Biochemist: The target is a NimC/NimA family protein from Bacillota: MNKIVEALKKAGTFFIATEDGDQPRVRPFGAVLEYDGKPYLCTGNAKPCFAQMKANPKVEISATYPDHSWLRLTAKVEPIDSDDIRAAMLEEYPELKGMYHVGDGIFEVLEIKEASGGIYSFGAEPVIL

The starting antibody Fv, with VH and VL each numbered sequentially, is: VH: EVQLVQSGAEVKKPGESLKISCKGSGYDFTKYWIGWVRQMPGKGLEWMGDINLDSSFTYYSEKFKVQVTISADKSISTAYLQWSSLKASDTAMYYCARVLERRTWFIDYWGQGTLVTVSS VL: DIVMTQTPLSLSVTPGQPASISCRSSQSLLTFNGVNYLHWYLQKPGQSPQLLIYEASKRFEGVPDRFSGSGSGTDFTLKISRVEAEDVGVYYCMQSLGLSDTFGQGTKVEIK

Structural biologist: All structures and binding outcomes here are computed predictions, with no experiments behind them.

Biochemist: VH Trp33 lies against target Glu6 and hydrogen-bonds to it. What's the binding verdict on Trp33Ser?

Structural biologist: Favorable: predicted binding is much stronger, making this the running best. Serine only grazes Glu6, but VH Asp54 gains a hydrogen bond to the target's Met1 backbone, while VH Ser55 and Tyr59 meet target Lys3 and Glu6. VL Val35 loses touch with target Glu95. Removing the bulky ring may let the neighboring loop settle closer.

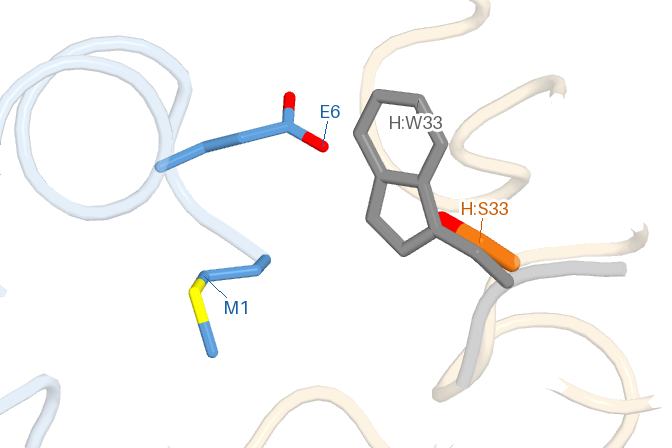
VH Trp33Ser beside target Met1 and Glu6, with the old side chain gray, the new one orange and target residues blue. The close-ups each come from a single predicted structure, whose polar contacts are dashed; the discussion ignores those that don't recur across predictions.

Biochemist: VH Ser55 touches target Lys3, VH Arg103 salt-bridges to target Glu95, and VL Tyr37 hydrogen-bonds to the target's Lys9 backbone. Do VH Ser55Arg, VH Arg103Tyr and VL Tyr37Lys together make the binder less effective?

Structural biologist: Yes, far less effective in the prediction. No reliable binding pose emerges. Losing those polar links could explain it, though no single mutation can be blamed.

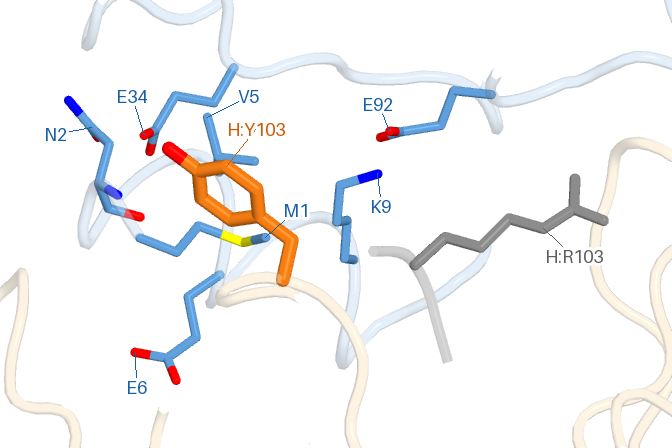
VH Arg103Tyr, overlaid on the earlier pose, with target Met1, Glu6, Lys9 and Glu92.

Biochemist: VH Arg102 contacts target Lys9, Glu91 and Glu92; VH Trp105 covers target Met1, Glu6, Lys9 and Lys10; VL Phe32 rests on target Thr13 and Pro28 through Gly30. Would switching to VH Arg102Thr, VH Trp105Leu and VL Phe32Leu improve our hit?

Structural biologist: No, it's a large predicted setback. The antibody can't be placed with confidence. Shrinking three large side chains at once may remove too much contact surface.

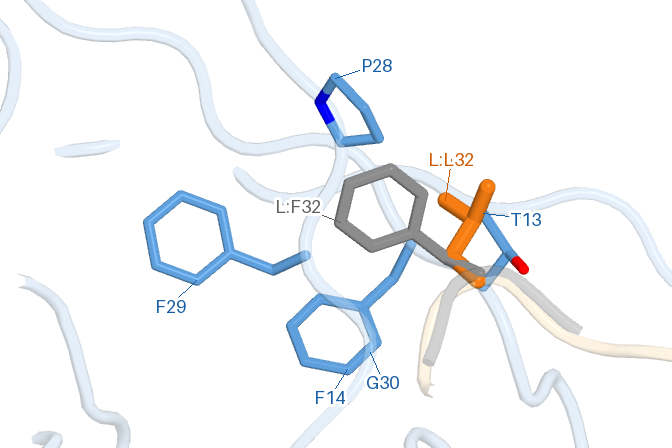
VL Phe32Leu, overlaid on the earlier pose, near target Thr13, Pro28, Phe29 and Gly30.

Biochemist: Besides its salt bridge, VH Arg103 touches target Lys9 and Tyr93 and hydrogen-bonds to the target's Glu92 backbone. Does the Arg103Ser mutant bind less well than the running best?

Structural biologist: Yes, much less well, as modelled, and its placement is uncertain. Serine probably lacks both the reach and the positive charge that suit this acidic patch.

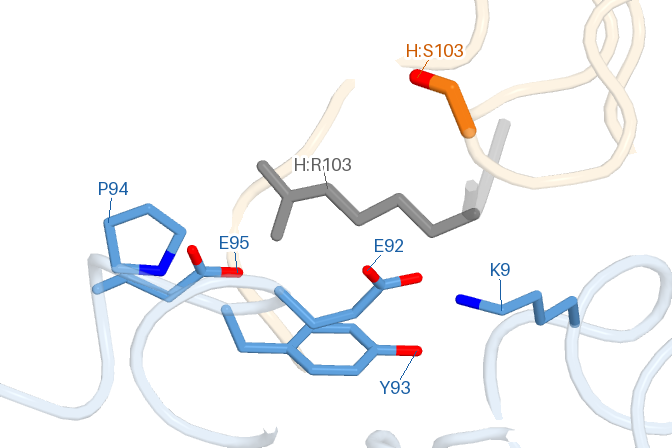
VH Arg103Ser with target Lys9, Glu92, Tyr93 and Glu95.

Biochemist: VL Gly98 shares a backbone-to-backbone hydrogen bond with target Lys10. Would Gly98Asp hurt the binder's grip?

Structural biologist: Yes, it is expected to weaken binding sharply, leaving no convincing pose. Where backbones approach this closely, there may be no room for a side chain, or the loop may need glycine's flexibility.

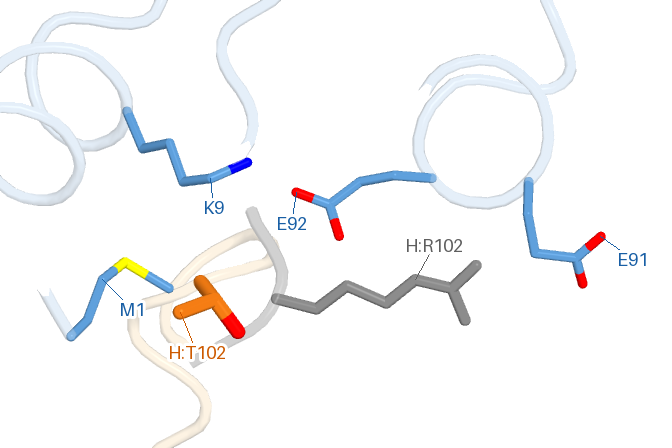
VH Arg102Thr, overlaid on the earlier pose, near target Lys9, Glu91 and Glu92.

Biochemist: Step back to the mutant that precedes VL Gly98Asp. VH Asn52 hydrogen-bonds to target Met1 and Glu6, VH Arg102 to target Lys9 and Glu91, and VL Thr31 touches target Gly12. What's the verdict on VH Asn52Ser, VH Arg102Thr and VL Thr31Val?

Structural biologist: Unfavorable: much weaker predicted binding, with no dependable pose. Lost hydrogen bonds are a plausible cause, but unlike VL Gly98Asp, none of these mutations is tested alone.

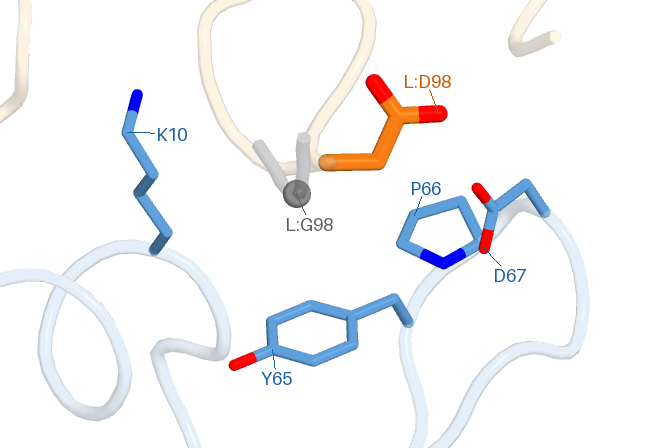
VL Gly98Asp, overlaid on the earlier pose, near target Lys10, Tyr65, Pro66 and Asp67.

Biochemist: VH Phe57 lies on target Val127 and Leu129, and VL Leu99 on target Lys10, Tyr65 and Ile119. Do VH Phe57Leu and VL Leu99Phe render the binder less effective?

Structural biologist: No, it's predicted to be more effective, and both carry forward. VH Leu57 just brushes target Lys3 and Glu6, while VL Phe99 keeps leucine's partners. The contacts don't clearly explain the gain or assign it to either mutation.

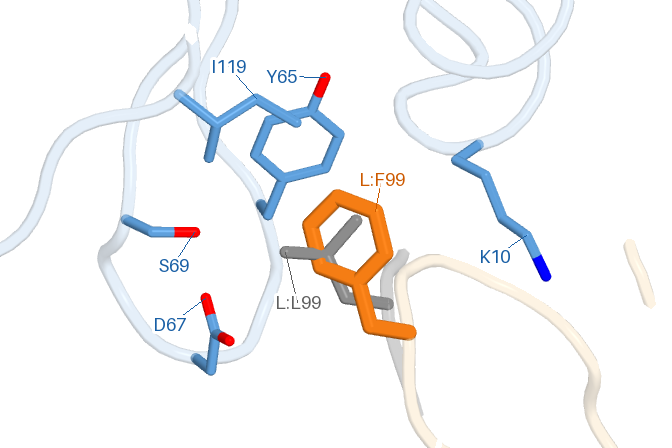
VL Leu99Phe with target Lys10, Tyr65 and Ile119.

Biochemist: VL Phe32 sits against the target's Pro28 and Phe29, and VL Gly98 bonds to its Lys10 backbone. Would adopting VL Phe32Met and Gly98Ala improve our hit?

Structural biologist: No, the prediction is a major setback, without a trustworthy pose. Even a methyl group at VL 98 may be too much, though losing the aromatic ring could also matter.

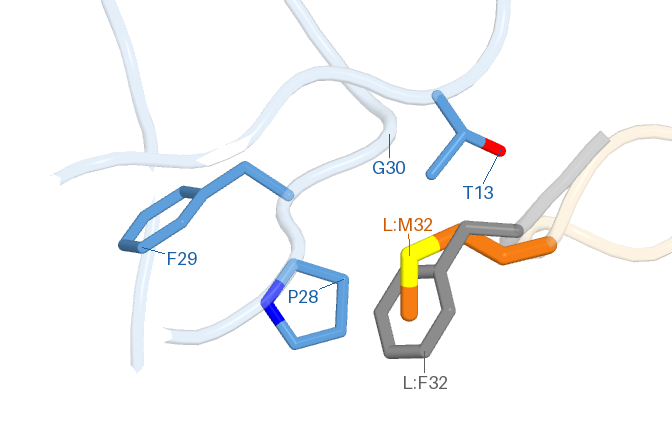
VL Phe32Met with target Thr13, Pro28, Phe29 and Gly30.

Biochemist: VL Thr31 meets target Gly12, and VL Phe99 meets target Lys10, Tyr65 and Ile119. Does a mutant with VL Thr31Ala and Phe99Leu bind less well?

Structural biologist: Yes, computed binding is far poorer, and the arrangement is unresolved. Leucine at VL 99 is compatible with the earlier designs, so suspicion leans toward Thr31Ala.

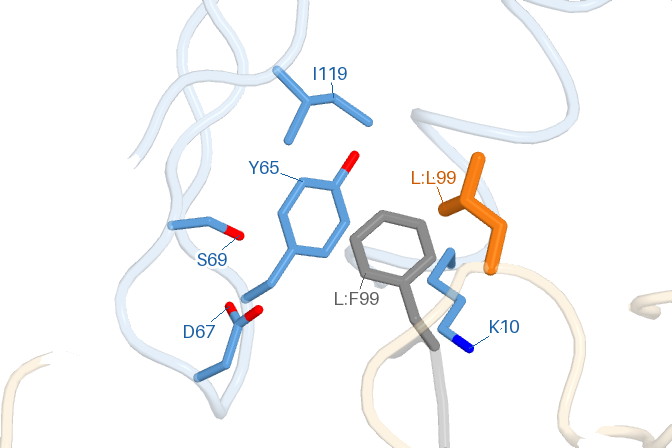
VL Phe99Leu with target Lys10, Tyr65 and Ile119.

Biochemist: VH Ser55 now only skims target Met1, Lys3 and Glu6, while VL Phe99 lies against target Tyr65 and Ile119. Would VH Ser55His with VL Phe99His hurt the grip?

Structural biologist: Yes, predicted binding falls steeply, and no clear pose remains. Histidine could crowd the first site or be too polar for the second.

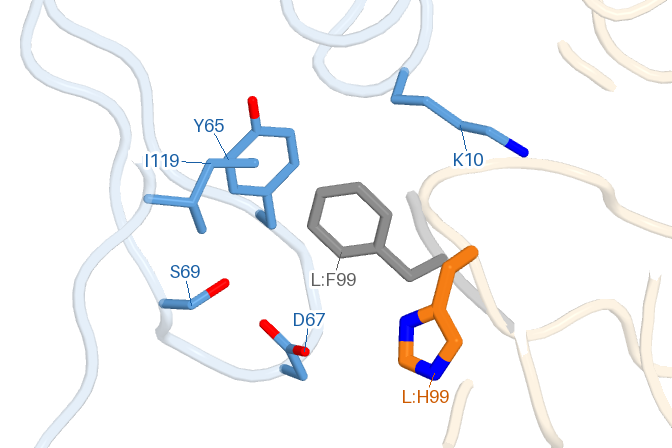
VL Phe99His, overlaid on the earlier pose, near target Lys10, Tyr65 and Ile119.

Biochemist: VH Arg103 pairs with target Glu95, and VH Trp105 covers target Met1, Glu6, Lys9 and Lys10. What's the verdict on VH Arg103Asp plus Trp105Glu?

Structural biologist: Unfavorable: far weaker modelled binding, with no credible placement. Both mutations would put negative charge near target glutamates, so repulsion probably compounds the lost salt bridge and packing.

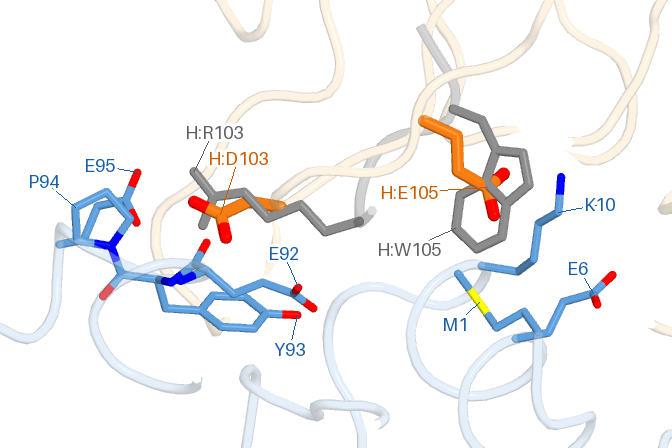
VH Trp105Glu and Arg103Asp, overlaid on the earlier pose, near target Glu6, Lys10, Glu92 and Glu95.

Biochemist: VH Tyr59 hydrogen-bonds to target Glu6 and, like VH Trp105 and VL Gly98, contacts target Lys10. Do VH Tyr59Lys, VH Trp105Asp and VL Gly98Trp make the binder less effective?

Structural biologist: Yes, by a wide predicted margin. The new contacts can't be read reliably. Charges replacing two rings, and bulk replacing glycine, could each disrupt the fit around target Lys10.

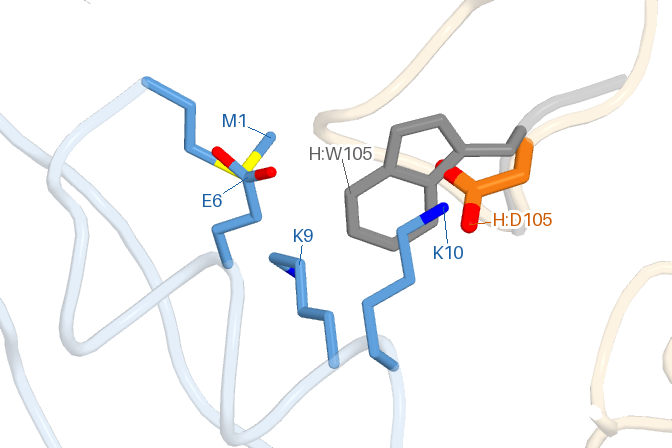
VH Trp105Asp, overlaid on the earlier pose, near target Met1, Glu6, Lys9 and Lys10.

Biochemist: VL Gln27 touches target Pro66, VL Phe32 the target patch around Thr13, and VL Asn33 target Gly30. Would moving to VL Gln27Arg, Phe32Leu and Asn33Arg improve our hit?

Structural biologist: No, it's a large computed setback. VL Arg27 keeps target Pro66, and VL Arg33 adds target Leu96. VL Leu32 retains its backbone bond to target Thr13 but stops packing against it, and VL Lys58 loses a salt bridge to target Glu95. Those losses may outweigh the added contact.

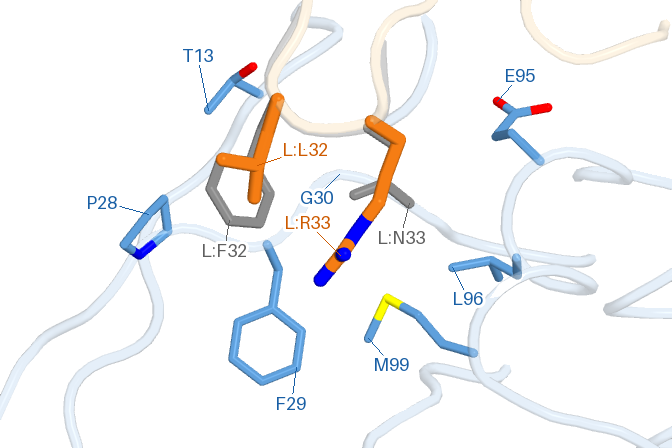
VL Phe32Leu and Asn33Arg with target Thr13, Gly30, Glu95 and Leu96.

Biochemist: VL Thr31 and Asn33 rest on target Gly12 and Gly30, respectively. Does the mutant with VL Thr31Tyr and Asn33Ser bind less well?

Structural biologist: Yes, much less well by prediction, with no settled pose. Tyrosine may be too large for the close approach to target Gly12, and serine too short to reach Gly30.

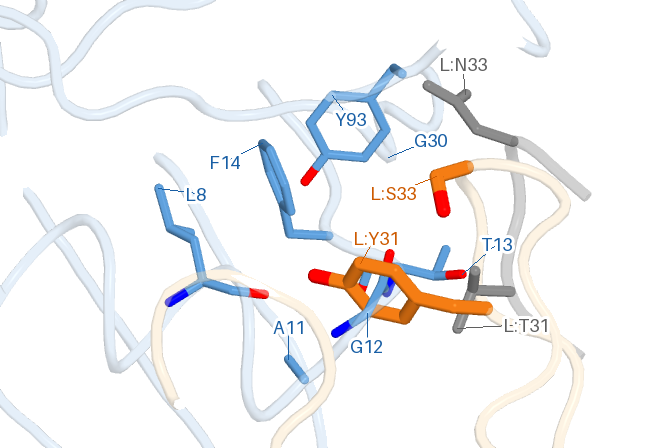
VL Thr31Tyr and Asn33Ser, overlaid on the earlier pose, near target Gly12, Thr13 and Gly30.

Biochemist: VH Leu100 has no consistent target contact, VH Trp105 covers target Met1, Glu6, Lys9 and Lys10, and VL Phe99 meets target Lys10, Tyr65 and Ile119. Would VH Leu100Lys, VH Trp105Leu and VL Phe99Leu hurt the grip?

Structural biologist: No, they're predicted to improve it, and all three enter the running best. VH Lys100 still has no regular partner, VH Leu105 keeps all its contacts but Glu6, and VL Leu99 keeps all three.

VH Thr30 and Ser33 gain hydrogen bonds to target Met1 and Glu6, while VH Asp54 and Tyr59 lose theirs. A like-charge approach between VH Asp54 and target Glu34 disappears, but another forms between VH Asp50 and target Glu6. The gain may come from this reseating, with no one mutation isolated.

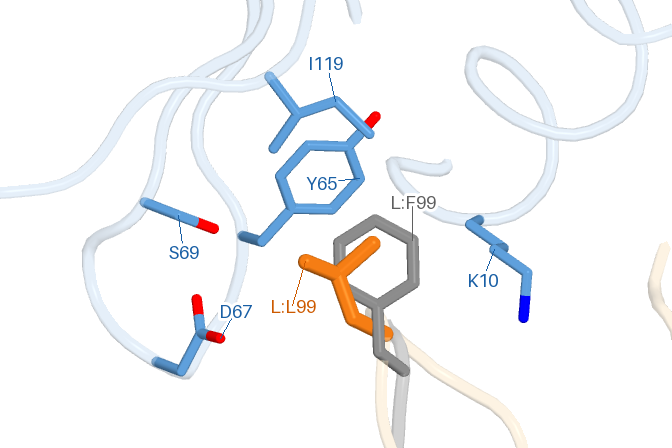
VL Phe99Leu beside target Lys10, Tyr65 and Ile119.

Biochemist: VL Thr31 still sits against target Gly12. What's the verdict on Thr31Ala alone?

Structural biologist: Unfavorable: much weaker predicted binding, and no secure pose. This supports the earlier suspicion about alanine. Mutants containing valine or tyrosine here also fare poorly, so threonine's size and hydroxyl may both matter, although those mutants carry other changes.

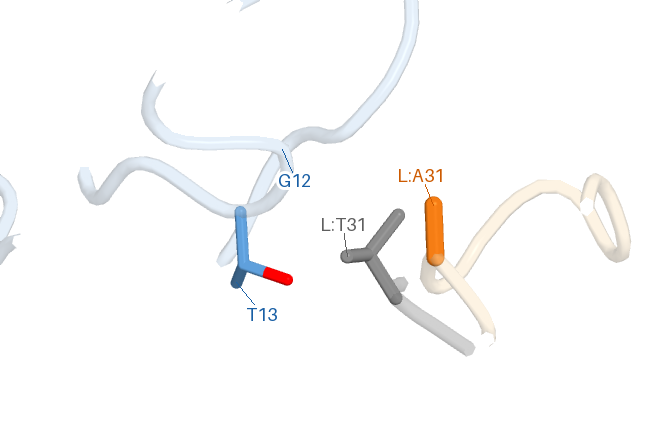
VL Thr31Ala, overlaid on the earlier pose, near target Gly12 and Thr13.

Biochemist: VH Asn52 hydrogen-bonds to target Met1 and Glu6, and the VH Arg102 backbone to target Lys9. Do VH Asn52Tyr and Arg102Glu render the binder less effective?

Structural biologist: Yes, far less effective as modelled. VH Glu102 keeps the backbone bond, but VH Tyr52 merely leans on target Glu6, with both hydrogen bonds gone. VH Thr30 also loses target Met1, and VH Tyr59 loses target Lys10. A disrupted polar network seems likely, and the charge reversal may contribute.

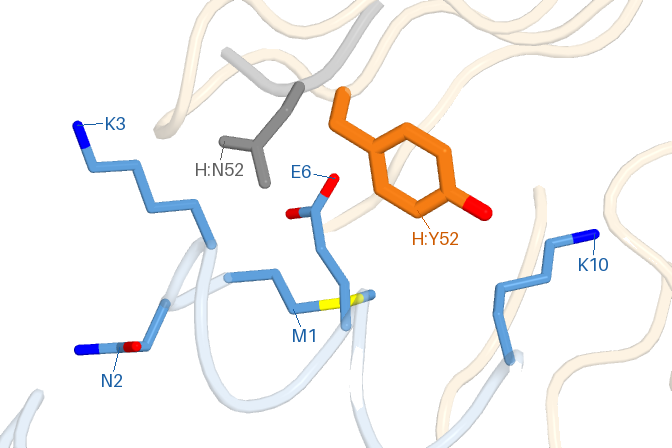
VH Asn52Tyr with target Met1, Glu6 and Lys10.

Biochemist: Which design is best overall?

Structural biologist: The one carrying VH Trp33Ser, Phe57Leu, Leu100Lys and Trp105Leu, with VL back at its starting sequence. It has a confidently modelled interface and is predicted to bind far better than the start: VH: EVQLVQSGAEVKKPGESLKISCKGSGYDFTKYSIGWVRQMPGKGLEWMGDINLDSSLTYYSEKFKVQVTISADKSISTAYLQWSSLKASDTAMYYCARVKERRTLFIDYWGQGTLVTVSS VL: DIVMTQTPLSLSVTPGQPASISCRSSQSLLTFNGVNYLHWYLQKPGQSPQLLIYEASKRFEGVPDRFSGSGSGTDFTLKISRVEAEDVGVYYCMQSLGLSDTFGQGTKVEIK

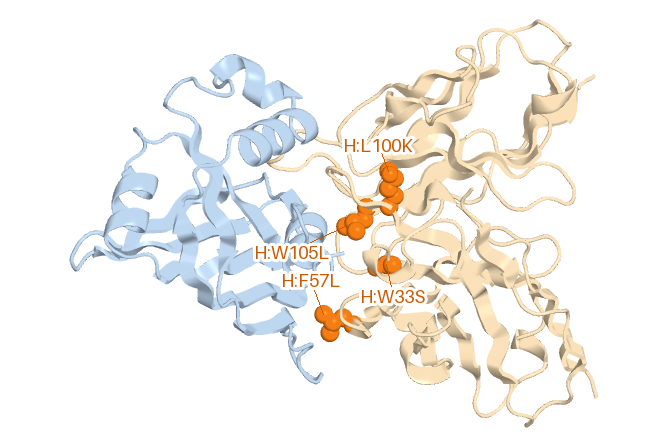
The final complex, with the target pale blue, the binder pale orange and side chains that differ from the start as orange spheres.

Biochemist: What does this target want from a binder?

Structural biologist: The predictions favor compact polar residues facing target Met1 and Glu6, namely VH Ser33 and Asn52, and a long positive side chain, VH Arg103, reaching target Glu95. They favor VL Thr31 against target Gly12 and VL Gly98 at the target's Lys10 backbone, with VL Tyr37 and the VH Arg102 backbone bonding to target Lys9.

Hydrophobic packing completes the modelled interface: VL Phe32 on target Thr13, Pro28 and Phe29; leucine or phenylalanine at VL 99 on target Tyr65 and Ile119; VH Leu57 on target Val127 and Leu129; and VH Leu105 on target Met1, Lys9 and Lys10.

Single mutations argue most clearly against tryptophan at VH 33, serine at VH 103, alanine at VL 31 and aspartate at VL 98. Less directly, the combined mutants suggest avoiding acidic residues at VH 102, 103 and 105, or giving up VH Asn52 or VL Phe32.